# A minibinder against cold shock protein ScoF

The target was the bacterial cold shock protein ScoF.

Target sequence: MTGDDEPEPGTHEVWVPNRPYKETQFMAQGTVKWFNSEKGFGFIAQDGGPDVFVHYSSIDTQGFRTLEENQRVEFNITQGNKGPQAEQVRPI

Starting binder: MKKKKELKEIIMFIAFEILRILVTIYLRLRKARKKGDDVEEEIEIISKLIDIVGDFILEELNN

Computed backbone of the complex, before any changes:
Amino acid sequence: MTGDDEPEPGTHEVWVPNRPYKETQFMAQGTVKWFNSEKGFGFIAQDGGPDVFVHYSSIDTQGFRTLEENQRVEFNITQGNKGPQAEQVRPI
Amino acid sequence: MKKKKELKEIIMFIAFEILRILVTIYLRLRKARKKGDDVEEEIEIISKLIDIVGDFILEELNN
């Protein structure tokens, strides 16, 4: 098979606390201001910032991709080619 | 590369701002209805505007 000179990076290769960088997330937090479950979009009132549009495809849950008014959420804000949007939105 | 792409980005920014304003108005109308104000026609109008702007945004996001 492959030779025996392959370096082994760690025990399980997975969770090493000494990874030095940006895998630490800078997730925003906010409260769902309004969400239209039929059309699948809404707004999140971001803590300390402007309201952010959210599309249902960016909701990171199993089951129904919907949000409830006043639900606390965490999310990333991306500057897509069509403007800023919330992504990876999940309840907290 | 500057004019057409920048114009599209400006239009989307405006669409998001318009939608945010319409939603804010809608939520205030909903509160007024709970207080007994007769605002059903206003809610229907704002709801239709939200649908129109929302559909525009959704169409642009799919492209």

All structures and binding effects here were predicted from computer-generated interfaces, not measured.

## The aromatic face and the Lys82 loop

The first step changed the binder's Leu58 to Ser, and the variant was predicted to fall far short of its parent, the best design up to that point. Leu58, in helix 2, had rested against the target's Phe41, whereas serine only grazed Phe41 and His55. A small polar side chain probably left that ring poorly covered.

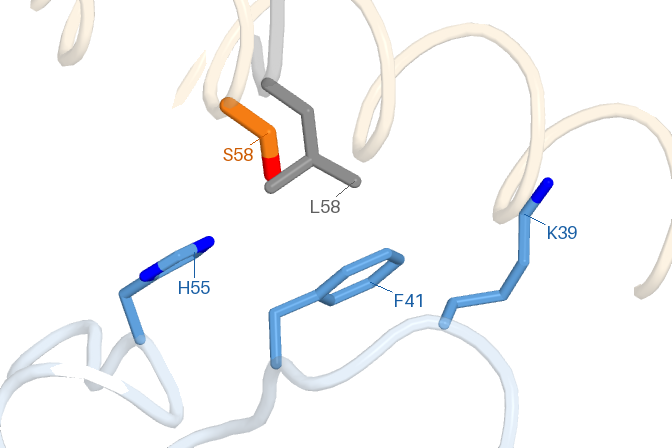
Leu58 to Ser near the target's Lys39, Phe41 and His55, with the old side chain gray, the new one orange and target residues blue. These views use one predicted model apiece and draw its polar contacts as dashes; only those that persist from model to model count as bonds in the text.

With Met12 to Leu and Leu19 to Ala, both in helix 1, predicted affinity fell. Leu19 had spanned the target's Phe41, Phe43 and Phe53, but alanine reached only Phe43. Leu12 hardly met the target's Lys82, where methionine had nestled. Reduced aromatic packing was a possible cause, though the paired edits could not be separated.

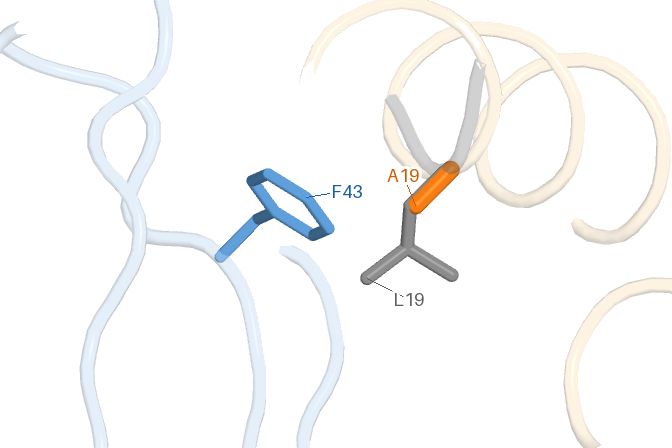
Leu19 to Ala beside the target's Phe43, with the old binder laid onto the new pose.

Changing Met12 to Tyr sent predicted binding sharply down. Tyrosine still lay against the target's Lys82, but the binder's Phe16 lost the target's Gly83, and its Leu19 lost Phe53. The bulky ring may have disturbed how helix 1 sat.

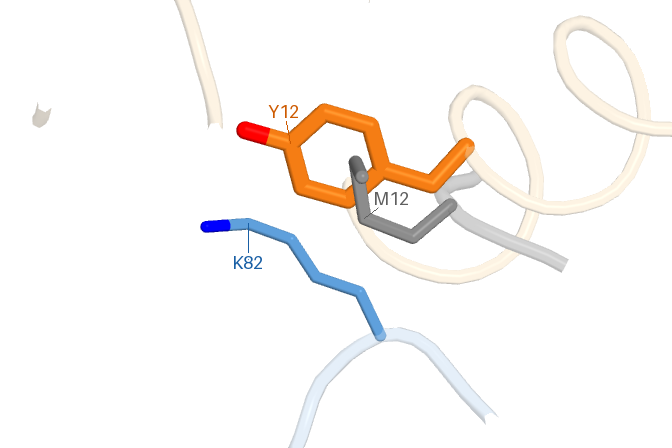
Met12 to Tyr beside the target's Lys82.

## Around the target's Lys33 and Asp51

Once Met12 to Leu was combined with Arg20 to Asn, binding was expected to increase. Leu12 preserved the contact with the target's Lys82. Asn20 kept arginine's packing against the target's Phe43 and Asp51 and added hydrogen bonds to its Lys33 and Asp51. An amide can both accept from lysine and donate to aspartate, which plausibly helped, although neither edit was tested alone. Both were carried forward in the new parent.

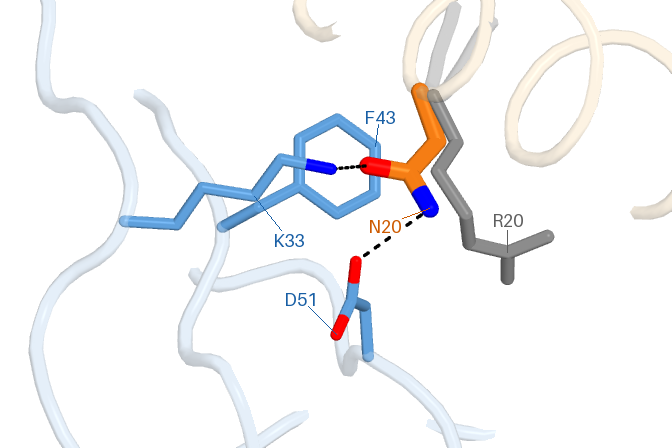
Arg20 to Asn among the target's Lys33, Phe43 and Asp51.

## Phe53 and Gln85

The variant with Phe16 to Ile was predicted to underperform the parent. Phenylalanine had lain against the target's Phe53 and Gln85, while isoleucine met Phe43 and Phe53. Elsewhere, the binder's Leu61 lost its backbone hydrogen bond to the target's Lys82, and other contacts shifted. The shorter, branched side chain apparently lacked the reach for Gln85.

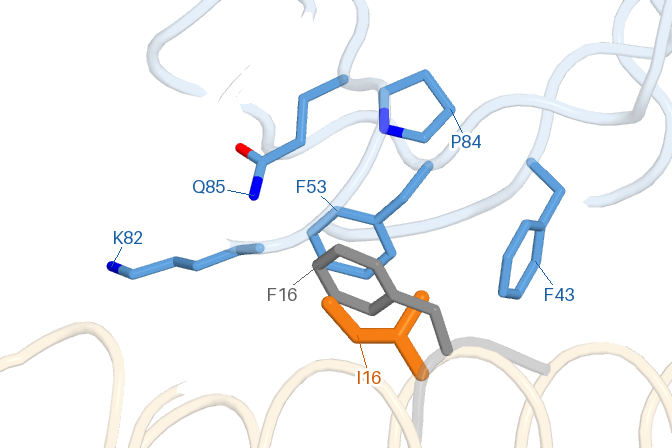
Phe16 to Ile near the target's Phe43, Phe53, Lys82, Pro84 and Gln85.

For Asp55 to Leu with Leu61 to Gln, both in helix 2, modelled affinity dropped. Asp55 had formed a salt bridge with the target's Lys39, and leucine found no lasting partner. Gln61 stayed against the target's Lys82 and hydrogen-bonded to Gln85, but gave up Phe53 and the backbone bond to Lys82. Losses at either position could have outweighed the new bond.

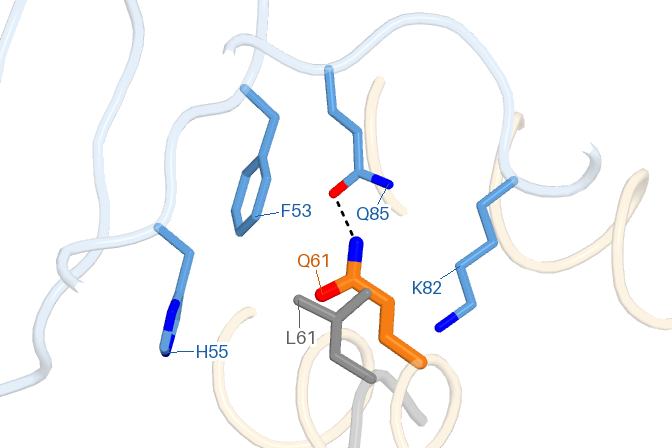
Leu61 to Gln near the target's Phe53, His55, Lys82 and Gln85.

## The Lys33 side chain

Changing Thr24 to Ala, in helix 1, brought predicted binding down. Threonine had hydrogen-bonded to the target's Lys33, which alanine merely brushed. Removing the hydroxyl was the likely cost.

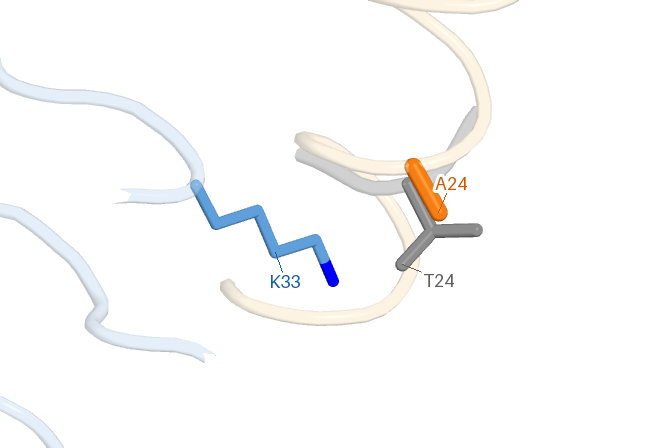
Thr24 to Ala beside the target's Lys33.

## Contacts along helix 2 and the tail

With Leu61 to Ile and Asn63 to Gln, binding was expected to stay about level, and the parent was kept. Ile61 retained the target's Phe53 and the backbone bond to Lys82, though it no longer packed against that lysine. Residue 63, in the binder's tail, only skimmed Lys82 in either form. These conservative swaps seemed to preserve what mattered.

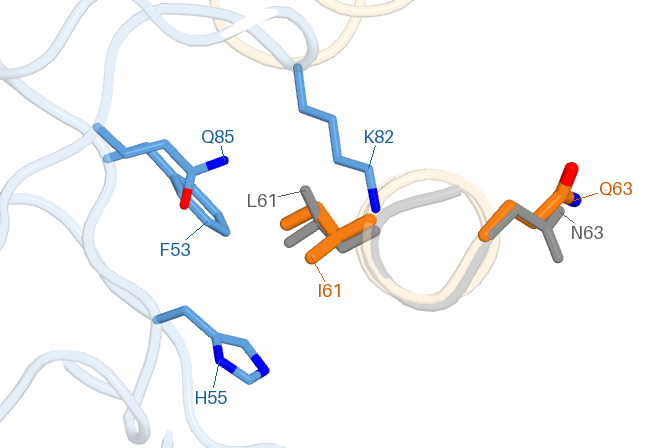
Leu61 to Ile and Asn63 to Gln near the target's Phe53, His55, Lys82 and Gln85.

The variant with Lys5 to Leu and Gly54 to Ile was predicted to bind far less well than the parent. Lys5, in helix 1, had leaned on the target's Asn81, and Gly54, in helix 2, had just reached its Phe41. The variant could not be placed reliably on the target, so its contacts were unknown. Isoleucine may have crowded a space that glycine left open, but the edit at position 5 could also have contributed.

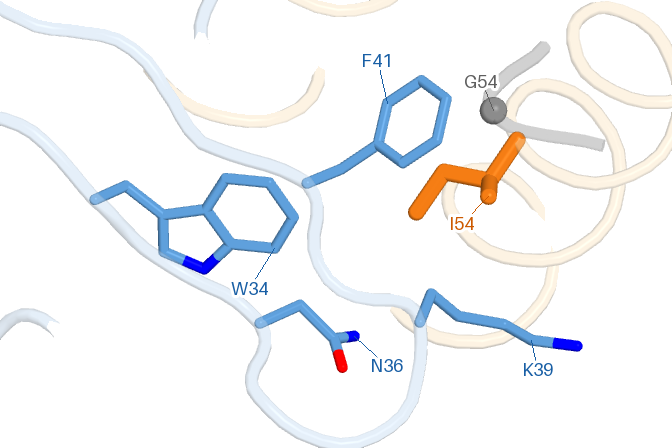
Gly54 to Ile near the target's Trp34, Asn36, Lys39 and Phe41.

## From Asn81 to Gln85

For Glu9 to Lys with Phe16 to Met, computed affinity was about unchanged, and neither edit was adopted. Lys9, in helix 1, lay against the target's Asn81 as glutamate had, despite the reversed charge. Met16 kept both Phe53 and Gln85 of the target, suggesting that a long, flexible side chain could stand in for the ring.

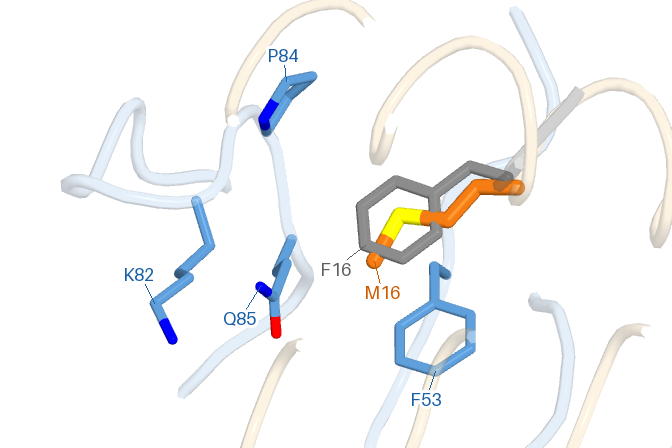
Phe16 to Met near the target's Phe53, Lys82, Pro84 and Gln85.

Pairing Leu12 to Tyr with Phe16 to Ser lowered predicted binding. Tyr12 remained against the target's Lys82, but Ser16 lost Gln85 and only grazed Phe43 and Phe53. The binder's Leu61 also lost its backbone bond to Lys82. Tyrosine at 12 had already fared poorly alone, so the drop could not be assigned to serine.

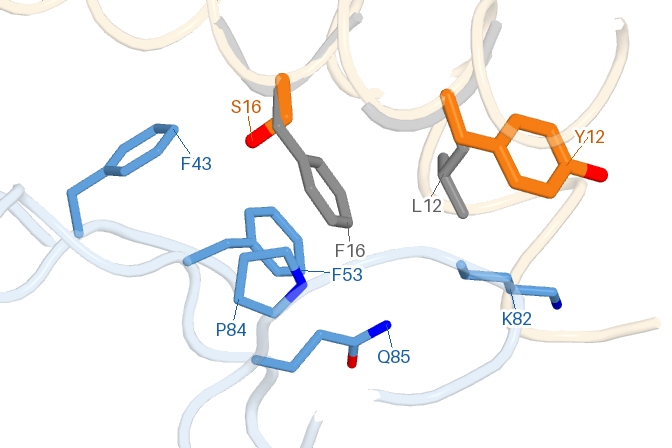
Phe16 to Ser and Leu12 to Tyr near the target's Phe43, Phe53, Lys82, Pro84 and Gln85.

Once Phe13 was changed to Ile, binding was expected to rise. The phenylalanine, in helix 1, had made only glancing contact with the target's Pro84, whereas isoleucine settled against Gly83. Glycine leaves the backbone exposed, and a compact aliphatic group probably fitted it better than a ring. This edit was carried forward in the new parent.

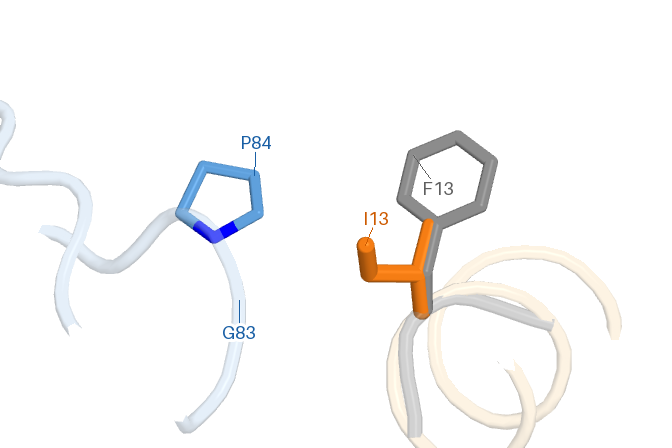
Phe13 to Ile beside the target's Gly83 and Pro84.

The variant with Glu9 to Lys and Phe16 to Lys was predicted to perform much like the parent, which was retained. Lys9 kept the target's Asn81, reached Gly83 and hydrogen-bonded to the Gly80 backbone. Lys16 still lay along the target's Phe53, but exchanged packing against Gly83 and Gln85 for hydrogen bonds to Gln85 and the Lys82 backbone. The binder's Glu60 and Leu61 also gained contacts. The new interactions apparently only balanced the loss of the ring.

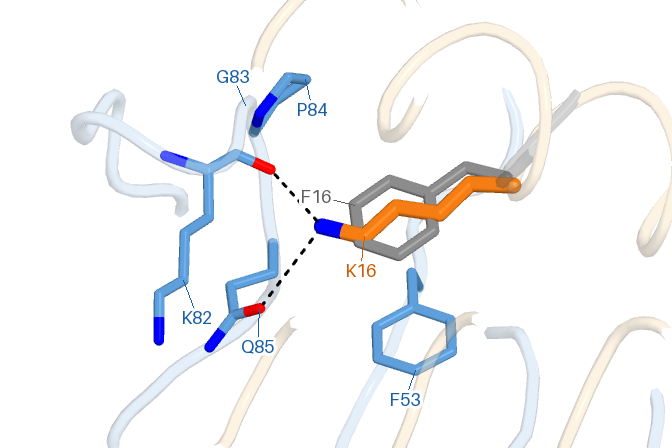
Phe16 to Lys near the target's Phe53, Lys82, Gly83, Pro84 and Gln85.

## Phe41 and its neighbors

For Leu7 to Glu with Leu19 to Ala, modelled affinity stayed roughly level, and the parent stood. Position 7, in helix 1, had no consistent target partner in either form. Ala19 again held only Phe43 of the target's three phenylalanines. The binder also lost contacts from Ile13 to Gly83 and from Leu27 to Trp34, and its own Asp51 lost a salt bridge to the target's Lys39. The contacts did not explain the level result, which cautioned against calling Leu19 essential.

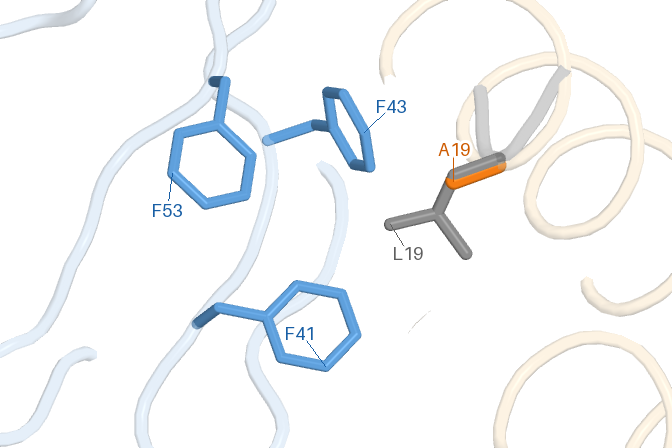
Leu19 to Ala near the target's Phe41, Phe43 and Phe53.

Changing Leu58 to Tyr drove predicted binding far down. Leucine had covered the target's Phe41, and no dependable binding arrangement emerged with tyrosine. Together with the serine result, this suggested a site that needed a nonpolar side chain of about leucine's size.

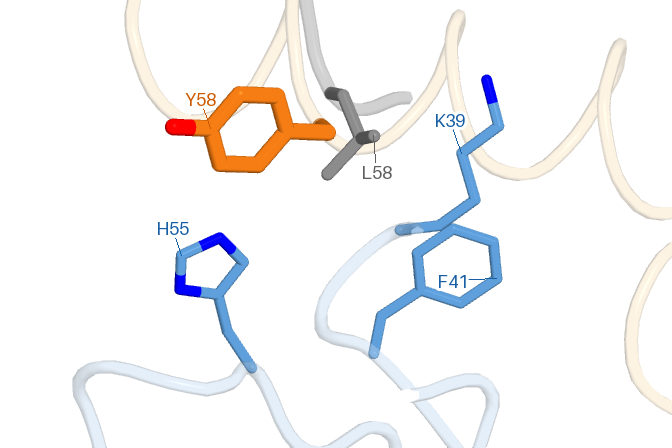
Leu58 to Tyr near the target's Lys39, Phe41 and His55.

## Helix 1 across Phe53 and Lys33

With Phe16 to Lys and Thr24 to Asn, binding was expected to decrease. Lys16 kept the target's Phe53 and bonded to the Lys82 backbone, but lost Gly83 and, this time, Gln85. Asn24 hydrogen-bonded to the target's Lys33, as threonine had. Threonine's shape may have mattered beyond that bond. However, the earlier Lys16 variant also carried Lys9, so the comparison did not isolate position 24.

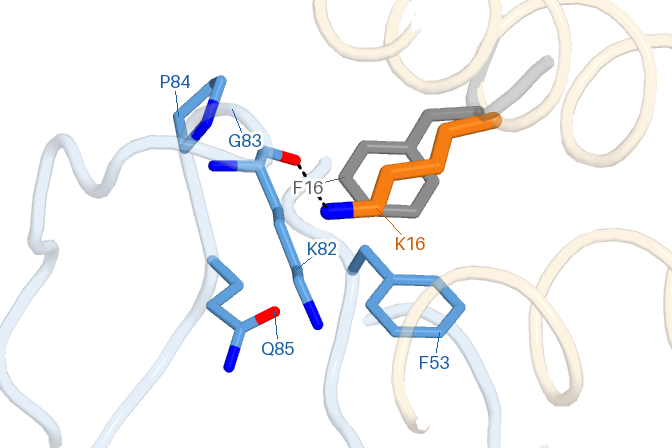
Phe16 to Lys near the target's Phe53, Lys82, Gly83, Pro84 and Gln85.

The variant with Lys5 to Glu and Asn20 to Met was predicted to fall well behind the parent, by a large margin. Glu5 gave up a faint contact with the target's Asn81. Met20 packed against the target's Phe43 and Asp51 but could not reproduce asparagine's hydrogen bonds to Lys33 and Asp51. The binder's Ile13 and Phe16 also lost Gly83, and Phe16 lost Gln85. The missing hydrogen bonds were a plausible cause, though the charge reversal at position 5 could not be excluded.

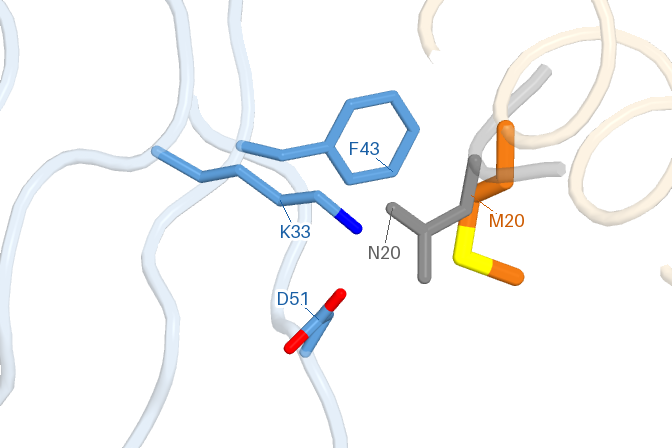
Asn20 to Met among the target's Lys33, Phe43 and Asp51.

## The whole interface

The best design carried Met12 to Leu, Phe13 to Ile and Arg20 to Asn. It was predicted to bind far better than the starting binder, and its interface was modelled with confidence.

Final binder: MKKKKELKEIILIIAFEILNILVTIYLRLRKARKKGDDVEEEIEIISKLIDIVGDFILEELNN

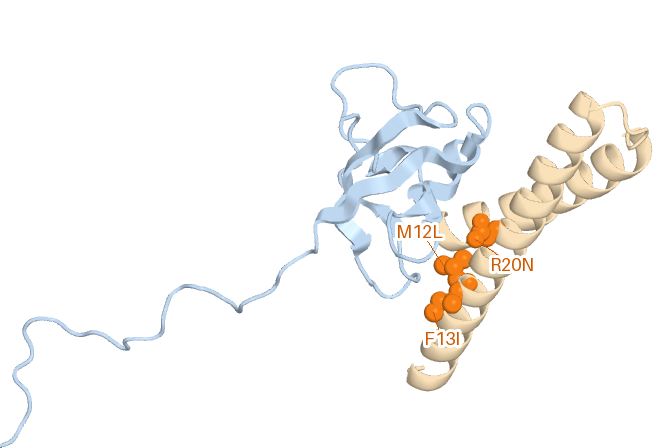
The whole final complex, with the target pale blue, the binder pale orange and side chains that differ from the start as orange spheres.

The predictions favored nonpolar cover for the target's Trp34, Phe41, Phe43 and Phe53. On the binder, that meant leucine at 58, leucine or isoleucine at 61, and phenylalanine at 16, where methionine or lysine was tolerated alongside Lys9. Leu19 spanned three rings, though evidence that it was needed was mixed. Val23, Tyr26, Leu27 and Ile50 covered Trp34, and Ile57 met Phe53, but these were never edited.

Against the target's Lys82 and Gly83, the predictions favored aliphatic residues, Leu12 and Ile13. Around its Lys33 and Asp51, they favored short hydrogen-bonding side chains, Asn20 and Thr24. The binder's Asp51 and Asp55 paired with the target's Lys39, and its Arg30 with Glu69, though no step isolated those salt bridges.

The clearest things to avoid, by prediction, were serine or tyrosine at 58, tyrosine at 12, isoleucine at 16 and alanine at 24. Paired edits also argued, less firmly, against bulk at 54, methionine at 20, and losing the acid at 55 together with the nonpolar side chain at 61.